Substitutions in a minibinder against a bacterial IPExxxVDY family protein

The target is an IPExxxVDY family protein from bacteria.

Target sequence: MAVHKLVLEDVFDEVTFTLIAIHCSIKDYRLAYLLNKNLGIRLARKASDLDFSVFNSMYSIFEWEDCKHMATWSLVSNICKTEILQEVNFKSLFDTQEKIIKTNYLIPEYKSVNYFLKIENEYHSGNEKYILDSILKIPQVVTAFSVDTALLKSKDNLIFS

Starting binder sequence: MSKYFKLFKEAGMSYEDMIDIVMEYVPDDQVQEMLNAYSREDEDIEEKFERIFDENEDRLDENEEEVEEKLEEFLEWKAEREQ

Structure prediction before any mutation:
């Protein structure tokens, strides 16, 4: 019987989660409010943002631990814009420091996506459709879609521990 | 107690409904504080909401017609659901 081996592999498969991409340009706490209301969940802003110091980028994260279903819900920002001083090299006649906007992405293969909703648990596909349909009913949401995490190159950026 | 906080509670508004009505007039950081207090079911949620309403009474007064209109819409919605 392969139960022992399957249990071991399930324990070490940390990237298995439901991921929904959301096109919505409103502020993160406004989207969190709307998701809470329309899905009956309790997202709250974490005290610390996701910090990717290698890229000098930070992303807001809202989290809810649903103890009844043993699930963790996370709403994360995908786009981080920062002002930086960039020196123009000597080869340019405009060799001066300028303020520019540098844009970084939590998931670079989805640059147009404003937010991701991540749900960590063994989630039945029927529940994913219900969640997606509920999100799409929110008037401020332009569109939303499920992301196949098995094909996601940057999926390790969504492991928050 | 702020007159708006008292009015909204007497109207039967949940804390979630209060956030929706005032989020355009309350500073972003205080809206986030209200959201977190509601989402986490903070024991001091009433104290936090009352304080935030008190601190923003002038802003709510400046928008009194819009706030009263939203309250009337809530009351009409509530009456329709209770029939």
């Amino acid at each position: 019987m392969a139960v022992h081996k399957l249990v071991l592999e399930d324990v070490f498969d940390e990237v298995t989660f439901t991921l929904i991409a959301i096109h919505c340009s409103i502020k993160d706490y406004r989207l969190a409010y709307l998701l809470n209301k329309n899905l009956g969940i309790r997202l709250a802003r974490k005290a610390s943002d996701l910090d990717f110091s290698v890229f000098n980028s930070m992303y807001s994260i809202f989290e809810w631990e649903d103890c009844k279903h043993m699930a963790t819900w996370s709403l994360v920002s995908n786009i981080c814009k920062t002002e930086i001083l960039q020196e123009v090299n000597f080869k340019s006649l405009f060799d001066t420091q300028e303020k520019i906007i540098k844009t970084n992405y939590l998931i670079p293969e989805y640059k147009s996506v404003n937010y991701f909703l991540k749900i960590e648990n063994e989630y039945h596909s029927g529940n994913e459709k219900y969640i997606l349909d509920s999100i799409l009913k929110i008037p401020q949401v332009v569109t939303a879609f499920s992301v196949d995490t098995a094909l996601l190159k940057s999926k390790d950026n969504l492991i928050f521990s | 107690m702020s007159k708006y906080f008292k009015l909204f509670k007497e109207a039967g508004m949940s804390y979630e409904d209060m956030i929706d009505i005032v989020m355009e007039y309350v500073p972003d950081d205080q809206v986030q504080e209200m959201l977190n207090a509601y989402s986490r079911e903070d024991e001091d949620i009433e104290e936090k909401f009352e304080r935030i309403f008190d601190e923003n009474e002038d802003r709510l007064d400046e928008n009194e017609e819009e706030v009263e209109e939203k309250l009337e819409e809530f009351l009409e919605w509530k009456a329709e659901r209770e029939q």

Every structure and every verdict on binding here comes from a computed prediction, not a measurement.

1. Arg40Trp, in helix 3 of the binder, gives a much poorer predicted binder than the starting design, which remains the parent. Arg40 rests against target Ala44 and hydrogen-bonds to the backbone of target Arg45, both in a loop. With tryptophan, no reliable complex is predicted, perhaps because the rigid ring cannot follow the loop as a flexible chain can.

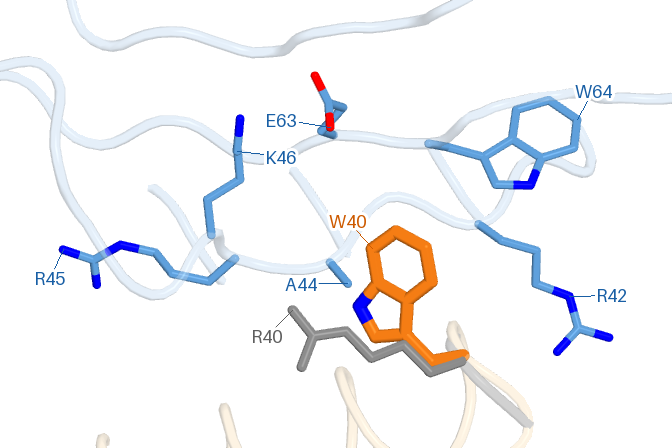
Arg40Trp overlaid on the parent's pose, with the old side chain in gray, the new one in orange, and target residues including Ala44 and Arg45 in blue. Dashes in these pictures mark polar contacts in a single prediction; the discussion ignores those that don't recur across predictions.

2. Gln32Asp and Ser39Gln come together in helix 3, and the candidate is a far poorer predicted binder. In the parent, Gln32 lies against target Arg45 and hydrogen-bonds to it. Ser39 nestles against target Arg42 and Ala44, hydrogen-bonding to target Asn36 and the backbone of target Leu43. The candidate cannot be placed with confidence. Aspartate may be too short or glutamine too large, but their effects are not separated.

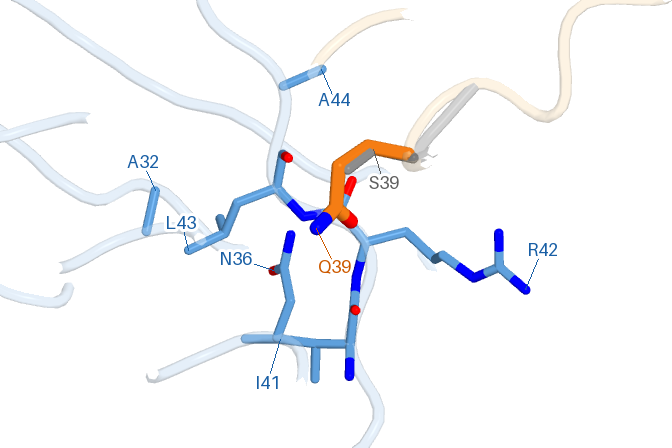
Ser39Gln overlaid on the parent's pose, near target Asn36, Arg42, Leu43 and Ala44.

3. Val31Ala, in helix 3, makes a much better predicted binder and becomes the parent. Alanine touches target Tyr29, as valine does, but binder Met23 and Gln32 now reach that tyrosine too, while Met23 gives up a backbone hydrogen bond with target Arg30. The smaller side chain probably lets helices 2 and 3 settle more closely around the ring.

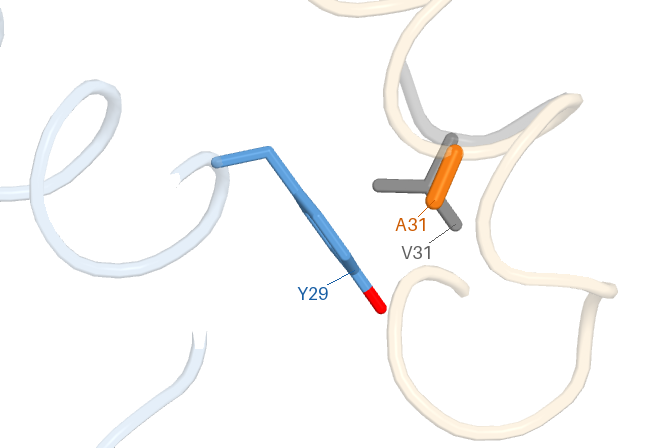
Val31Ala beside target Tyr29.

4. With Asn36Glu in binder helix 3, the candidate is a much poorer predicted binder than the parent. The asparagine contacts target Ala44 and Arg45 and hydrogen-bonds to the Arg45 backbone, whereas glutamate yields no dependable binding pose. Its extra length and lack of a hydrogen-bond donor may both suit this stretch of backbone badly.

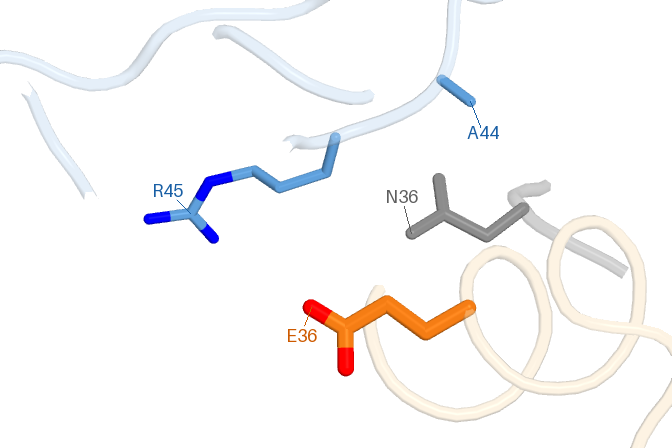
Binder Asn36Glu beside target Ala44 and Arg45.

5. Glu24Asp shortens a side chain in helix 2 and gives a better predicted binder, which is carried forward. Glu24 only grazes target Arg30, while Asp24 forms a salt bridge with it. Since the charge is unchanged, the gain likely comes from where the shorter chain holds its polar end.

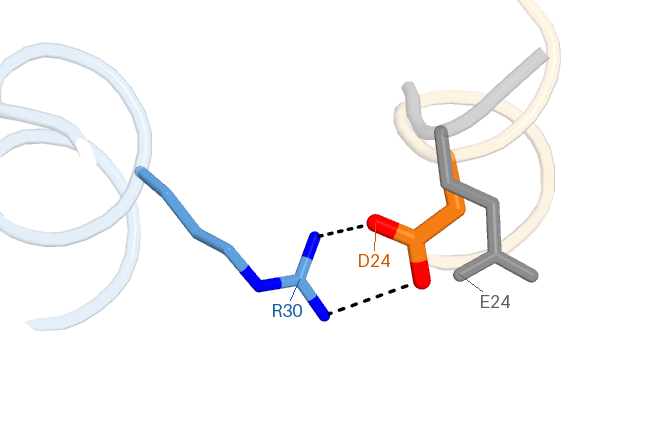
Glu24Asp beside target Arg30.

6. Pairing Met23Tyr in helix 2 with Gln32Lys in helix 3 produces a far poorer predicted binder. Met23 spans target Tyr29, Arg30 and Tyr33, but tyrosine keeps only Arg30. Lys32 touches target Tyr29 and replaces the hydrogen bond to target Arg45 with a positive charge close to that arginine. Binder Glu41 also loses its packing against target Arg42. Reduced packing and charge repulsion could both contribute.

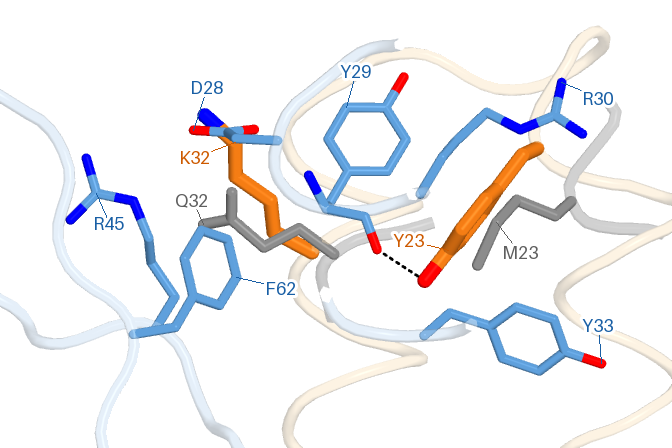
Met23Tyr and Gln32Lys with target Tyr29, Arg30, Tyr33 and Arg45.

7. Asn36Asp, in binder helix 3, is a much poorer predicted binder. Aspartate retains the contact with target Ala44 and a hydrogen bond to the target Arg45 backbone, but no longer packs against Arg45. Binder Leu35, Tyr38 and Ser39 lose their respective contacts with target Phe62, Arg42 and Ala44, although binder Asp20 gains a hydrogen bond to target Tyr33. Aspartate is about the size of asparagine, so this result and Asn36Glu together suggest that the site prefers a neutral amide to an acid.

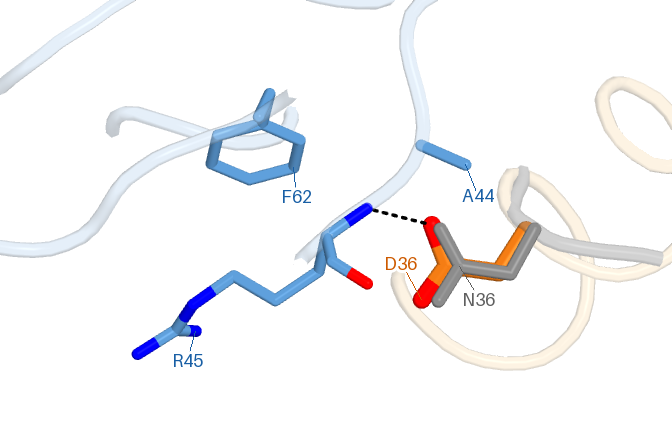
Binder Asn36Asp with target Ala44, Arg45 and Phe62.

8. Ser39Asp, alone in helix 3, leaves a far poorer predicted binder. The parent's serine hydrogen-bonds to target Asn36 and the target Leu43 backbone, and with aspartate no trustworthy complex emerges. A larger, charged group probably fits this niche poorly, even with the positive target Arg42 nearby.

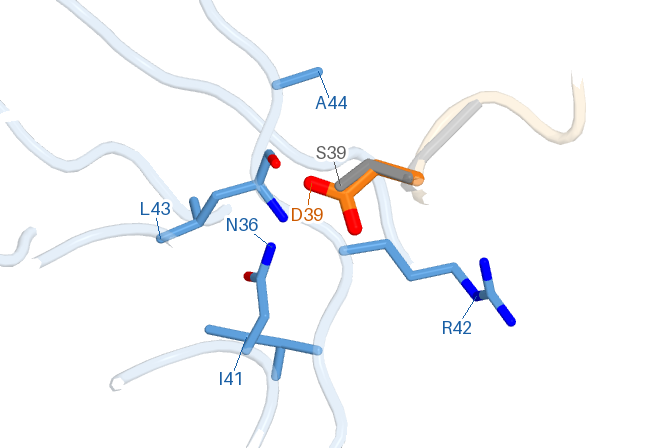
Ser39Asp overlaid on the parent's pose, near target Asn36, Arg42 and Leu43.

9. Arg40Met, at the end of helix 3, is about as good a predicted binder as the parent, which is retained. Methionine still lies against target Ala44, though the hydrogen bond to the target Arg45 backbone disappears, as does the packing of binder Glu41 against target Arg42. Arginine's charge and hydrogen bond therefore seem dispensable here.

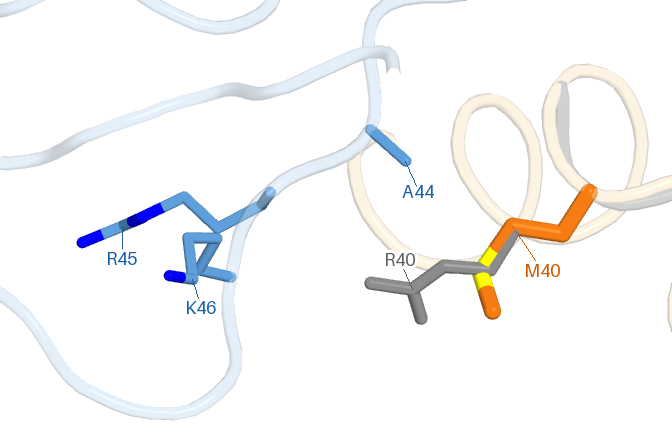
Arg40Met beside target Ala44, Arg45 and Lys46.

10. Arg40Ala trims the same position to a methyl group, and the result is a much poorer predicted binder. Alanine makes no consistent contact with the target. Binder Leu35 also loses target Phe62, while binder Asp20 gains a hydrogen bond to target Tyr33. Taken with methionine and tryptophan, this suggests that position 40 needs a long, flexible chain to lie against target Ala44.

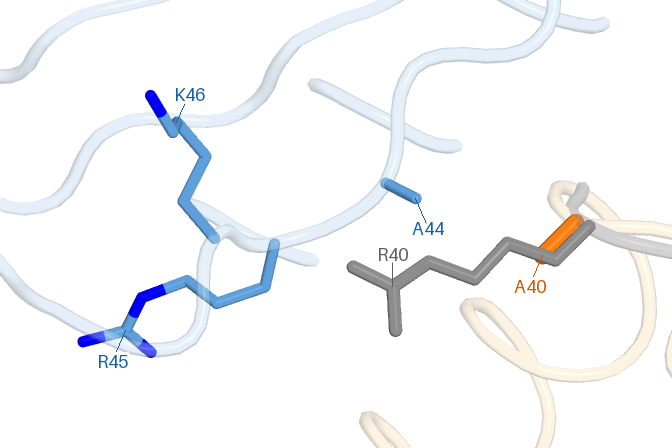
Arg40Ala beside target Ala44, Arg45 and Lys46.

11. The candidate carrying Asp24Gln in helix 2 and Asp28Met in helix 3 is a far poorer predicted binder. In the parent, binder Asp24 pairs with target Arg30, and binder Asp28 forms a salt bridge with target Lys27 and a hydrogen bond with target Tyr29. The candidate's placement is too uncertain to read new contacts. Exchanging both short acids for longer, neutral chains may unsettle this edge of the interface.

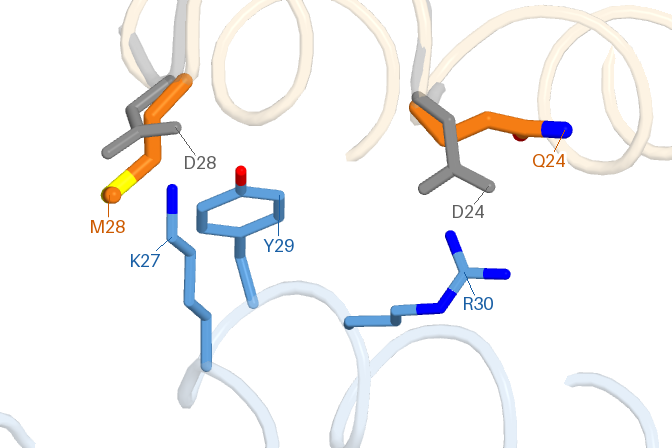
Binder Asp24Gln and Asp28Met overlaid on the parent's pose, near target Lys27, Tyr29 and Arg30.

12. Leu35Ser, in the middle of helix 3, yields a much poorer predicted binder. Leucine sits among target Tyr29, Tyr33 and Phe62, whereas serine merely brushes the tyrosines. Binder Gln32, Asn36 and Ser39 also lose packing against target Arg45, Ala44 and Arg42, respectively. Leucine appears to be a hydrophobic anchor that keeps its neighbours seated.

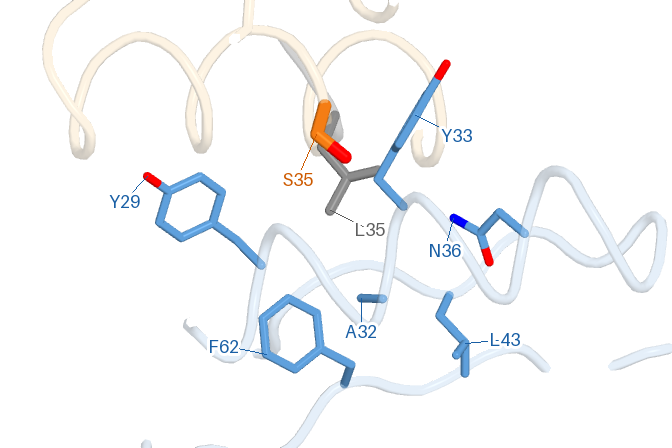
Leu35Ser among target Tyr29, Tyr33 and Phe62.

13. Met23Phe in helix 2, combined with Ser39Asp in helix 3, makes a far poorer predicted binder. No reliable pose shows what becomes of the methionine's contacts with target Tyr29, Arg30 and Tyr33, or of the serine's hydrogen bonds. Ser39Asp is already very damaging alone, so this candidate says little about phenylalanine.

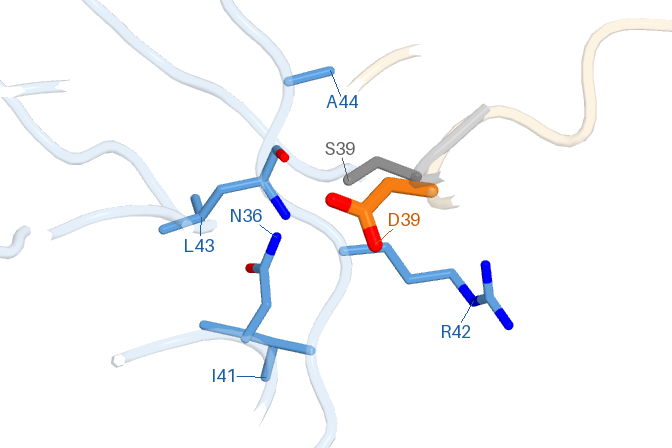
Ser39Asp overlaid on the parent's pose, with target Asn36, Arg42, Leu43 and Ala44.

14. Asp20Pro and Asp24Asn, both in helix 2, give a predicted binder roughly level with the parent, and neither is kept. Proline preserves the contact of Asp20 with target Tyr33 but loses its salt bridge to target Lys37. Asn24 holds target Arg30 by a hydrogen bond instead of a salt bridge. Binder Met23 gains a backbone hydrogen bond with Arg30 and loses touch with Tyr33. A short, neutral polar residue may suffice at position 24, although the two substitutions could be offsetting each other.

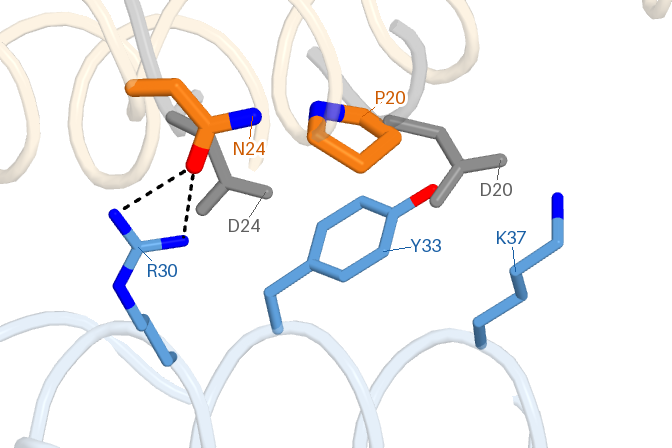
Asp20Pro and Asp24Asn with target Arg30, Tyr33 and Lys37.

15. With Asp24Trp in helix 2 and Ser39Glu in helix 3, the candidate is a much poorer predicted binder. The substitutions remove the acid that pairs with target Arg30 and the hydroxyl that bonds to target Asn36 and Leu43, and no convincing complex is modelled. Every candidate so far with a larger residue at position 39 fares badly, which points to glutamate without clearing tryptophan.

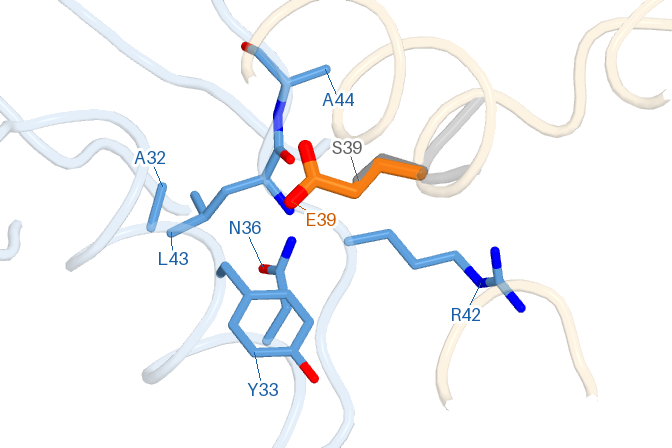
Ser39Glu overlaid on the parent's pose, near target Asn36, Arg42, Leu43 and Ala44.

16. Asp20Asn in helix 2 and Asp28Glu in helix 3 together give a better predicted binder, and both pass into the parent. Asn20 stays against target Tyr33 and trades the salt bridge with target Lys37 for backbone and side-chain hydrogen bonds with target Arg30. Glu28 still touches target Tyr29, but loses the hydrogen bond to it and the salt bridge to target Lys27, and lies near the like-charged target Asp28. Binder Tyr38 and Ser39 lose packing against target Arg42 and Ala44, respectively. The new bonds to Arg30 are a plausible benefit, but the contacts do not fully explain the gain, and neither substitution is tested alone.

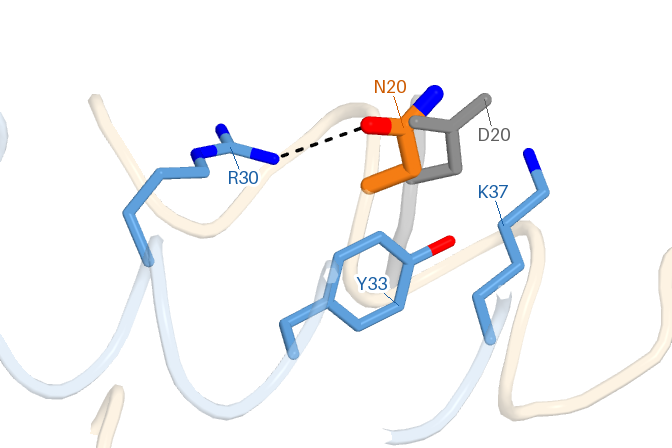
Asp20Asn with target Arg30, Tyr33 and Lys37.

17. Leu35Tyr, in helix 3, is a far poorer predicted binder than this parent. Leucine fits against target Tyr33 and Phe62, while the tyrosine candidate finds no reliable placement. Its larger ring and polar hydroxyl may not fit the space that serine seems too small to fill.

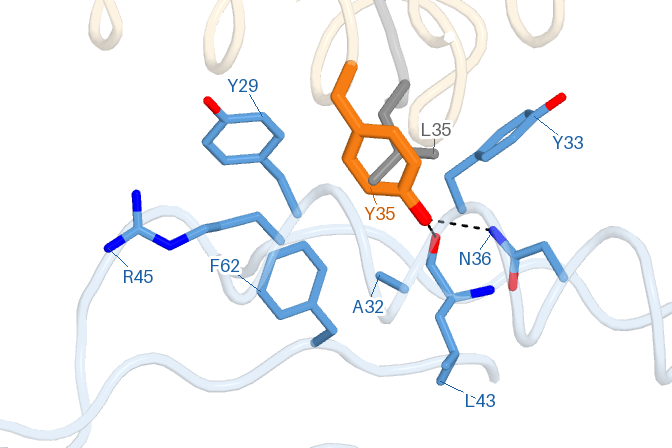
Leu35Tyr overlaid on the parent's pose, among target Tyr29, Tyr33 and Phe62.

The best design overall is candidate 16, which carries Asp20Asn, Glu24Asp, Asp28Glu and Val31Ala. It is a much better predicted binder than the starting design, and its interface is modelled with confidence.

Final binder sequence: MSKYFKLFKEAGMSYEDMINIVMDYVPEDQAQEMLNAYSREDEDIEEKFERIFDENEDRLDENEEEVEEKLEEFLEWKAEREQ

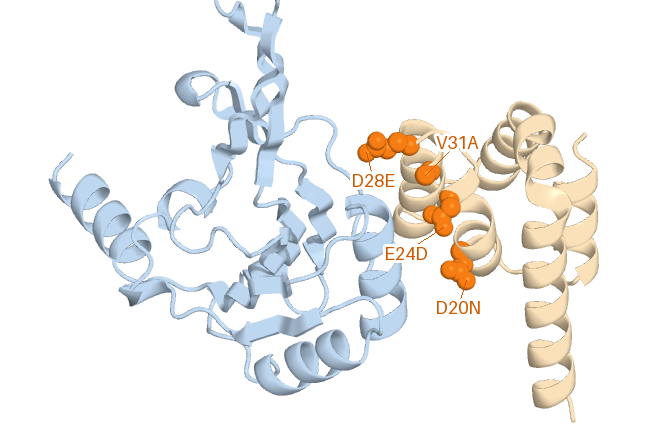
The whole final complex, with the target in pale blue, the binder in pale orange and the side chains that differ from the start as orange spheres.

Against the target's aromatic patch of Tyr29, Tyr33 and Phe62, the predictions favor closely sized hydrophobic side chains: leucine at binder position 35 and a small alanine at 31. Methionine at 23 spans both tyrosines and target Arg30, though its replacements are tested only alongside other substitutions. Around Arg30 they favor short polar residues, with aspartate at 24 and asparagine at 20, the latter supported only together with glutamate at 28.

Along the target loop from Arg42 to Arg45, the favored binder has a small serine at 39, a neutral asparagine at 36 and a long, flexible arginine or methionine at 40. It also keeps glutamine at 32, on evidence from paired substitutions alone. The predictions argue against acids at 36 or 39, despite the loop's positive charge, against larger residues at 39, and against very small or aromatic residues at 35 or 40. A positive charge at 32, facing target Arg45, is probably also best avoided.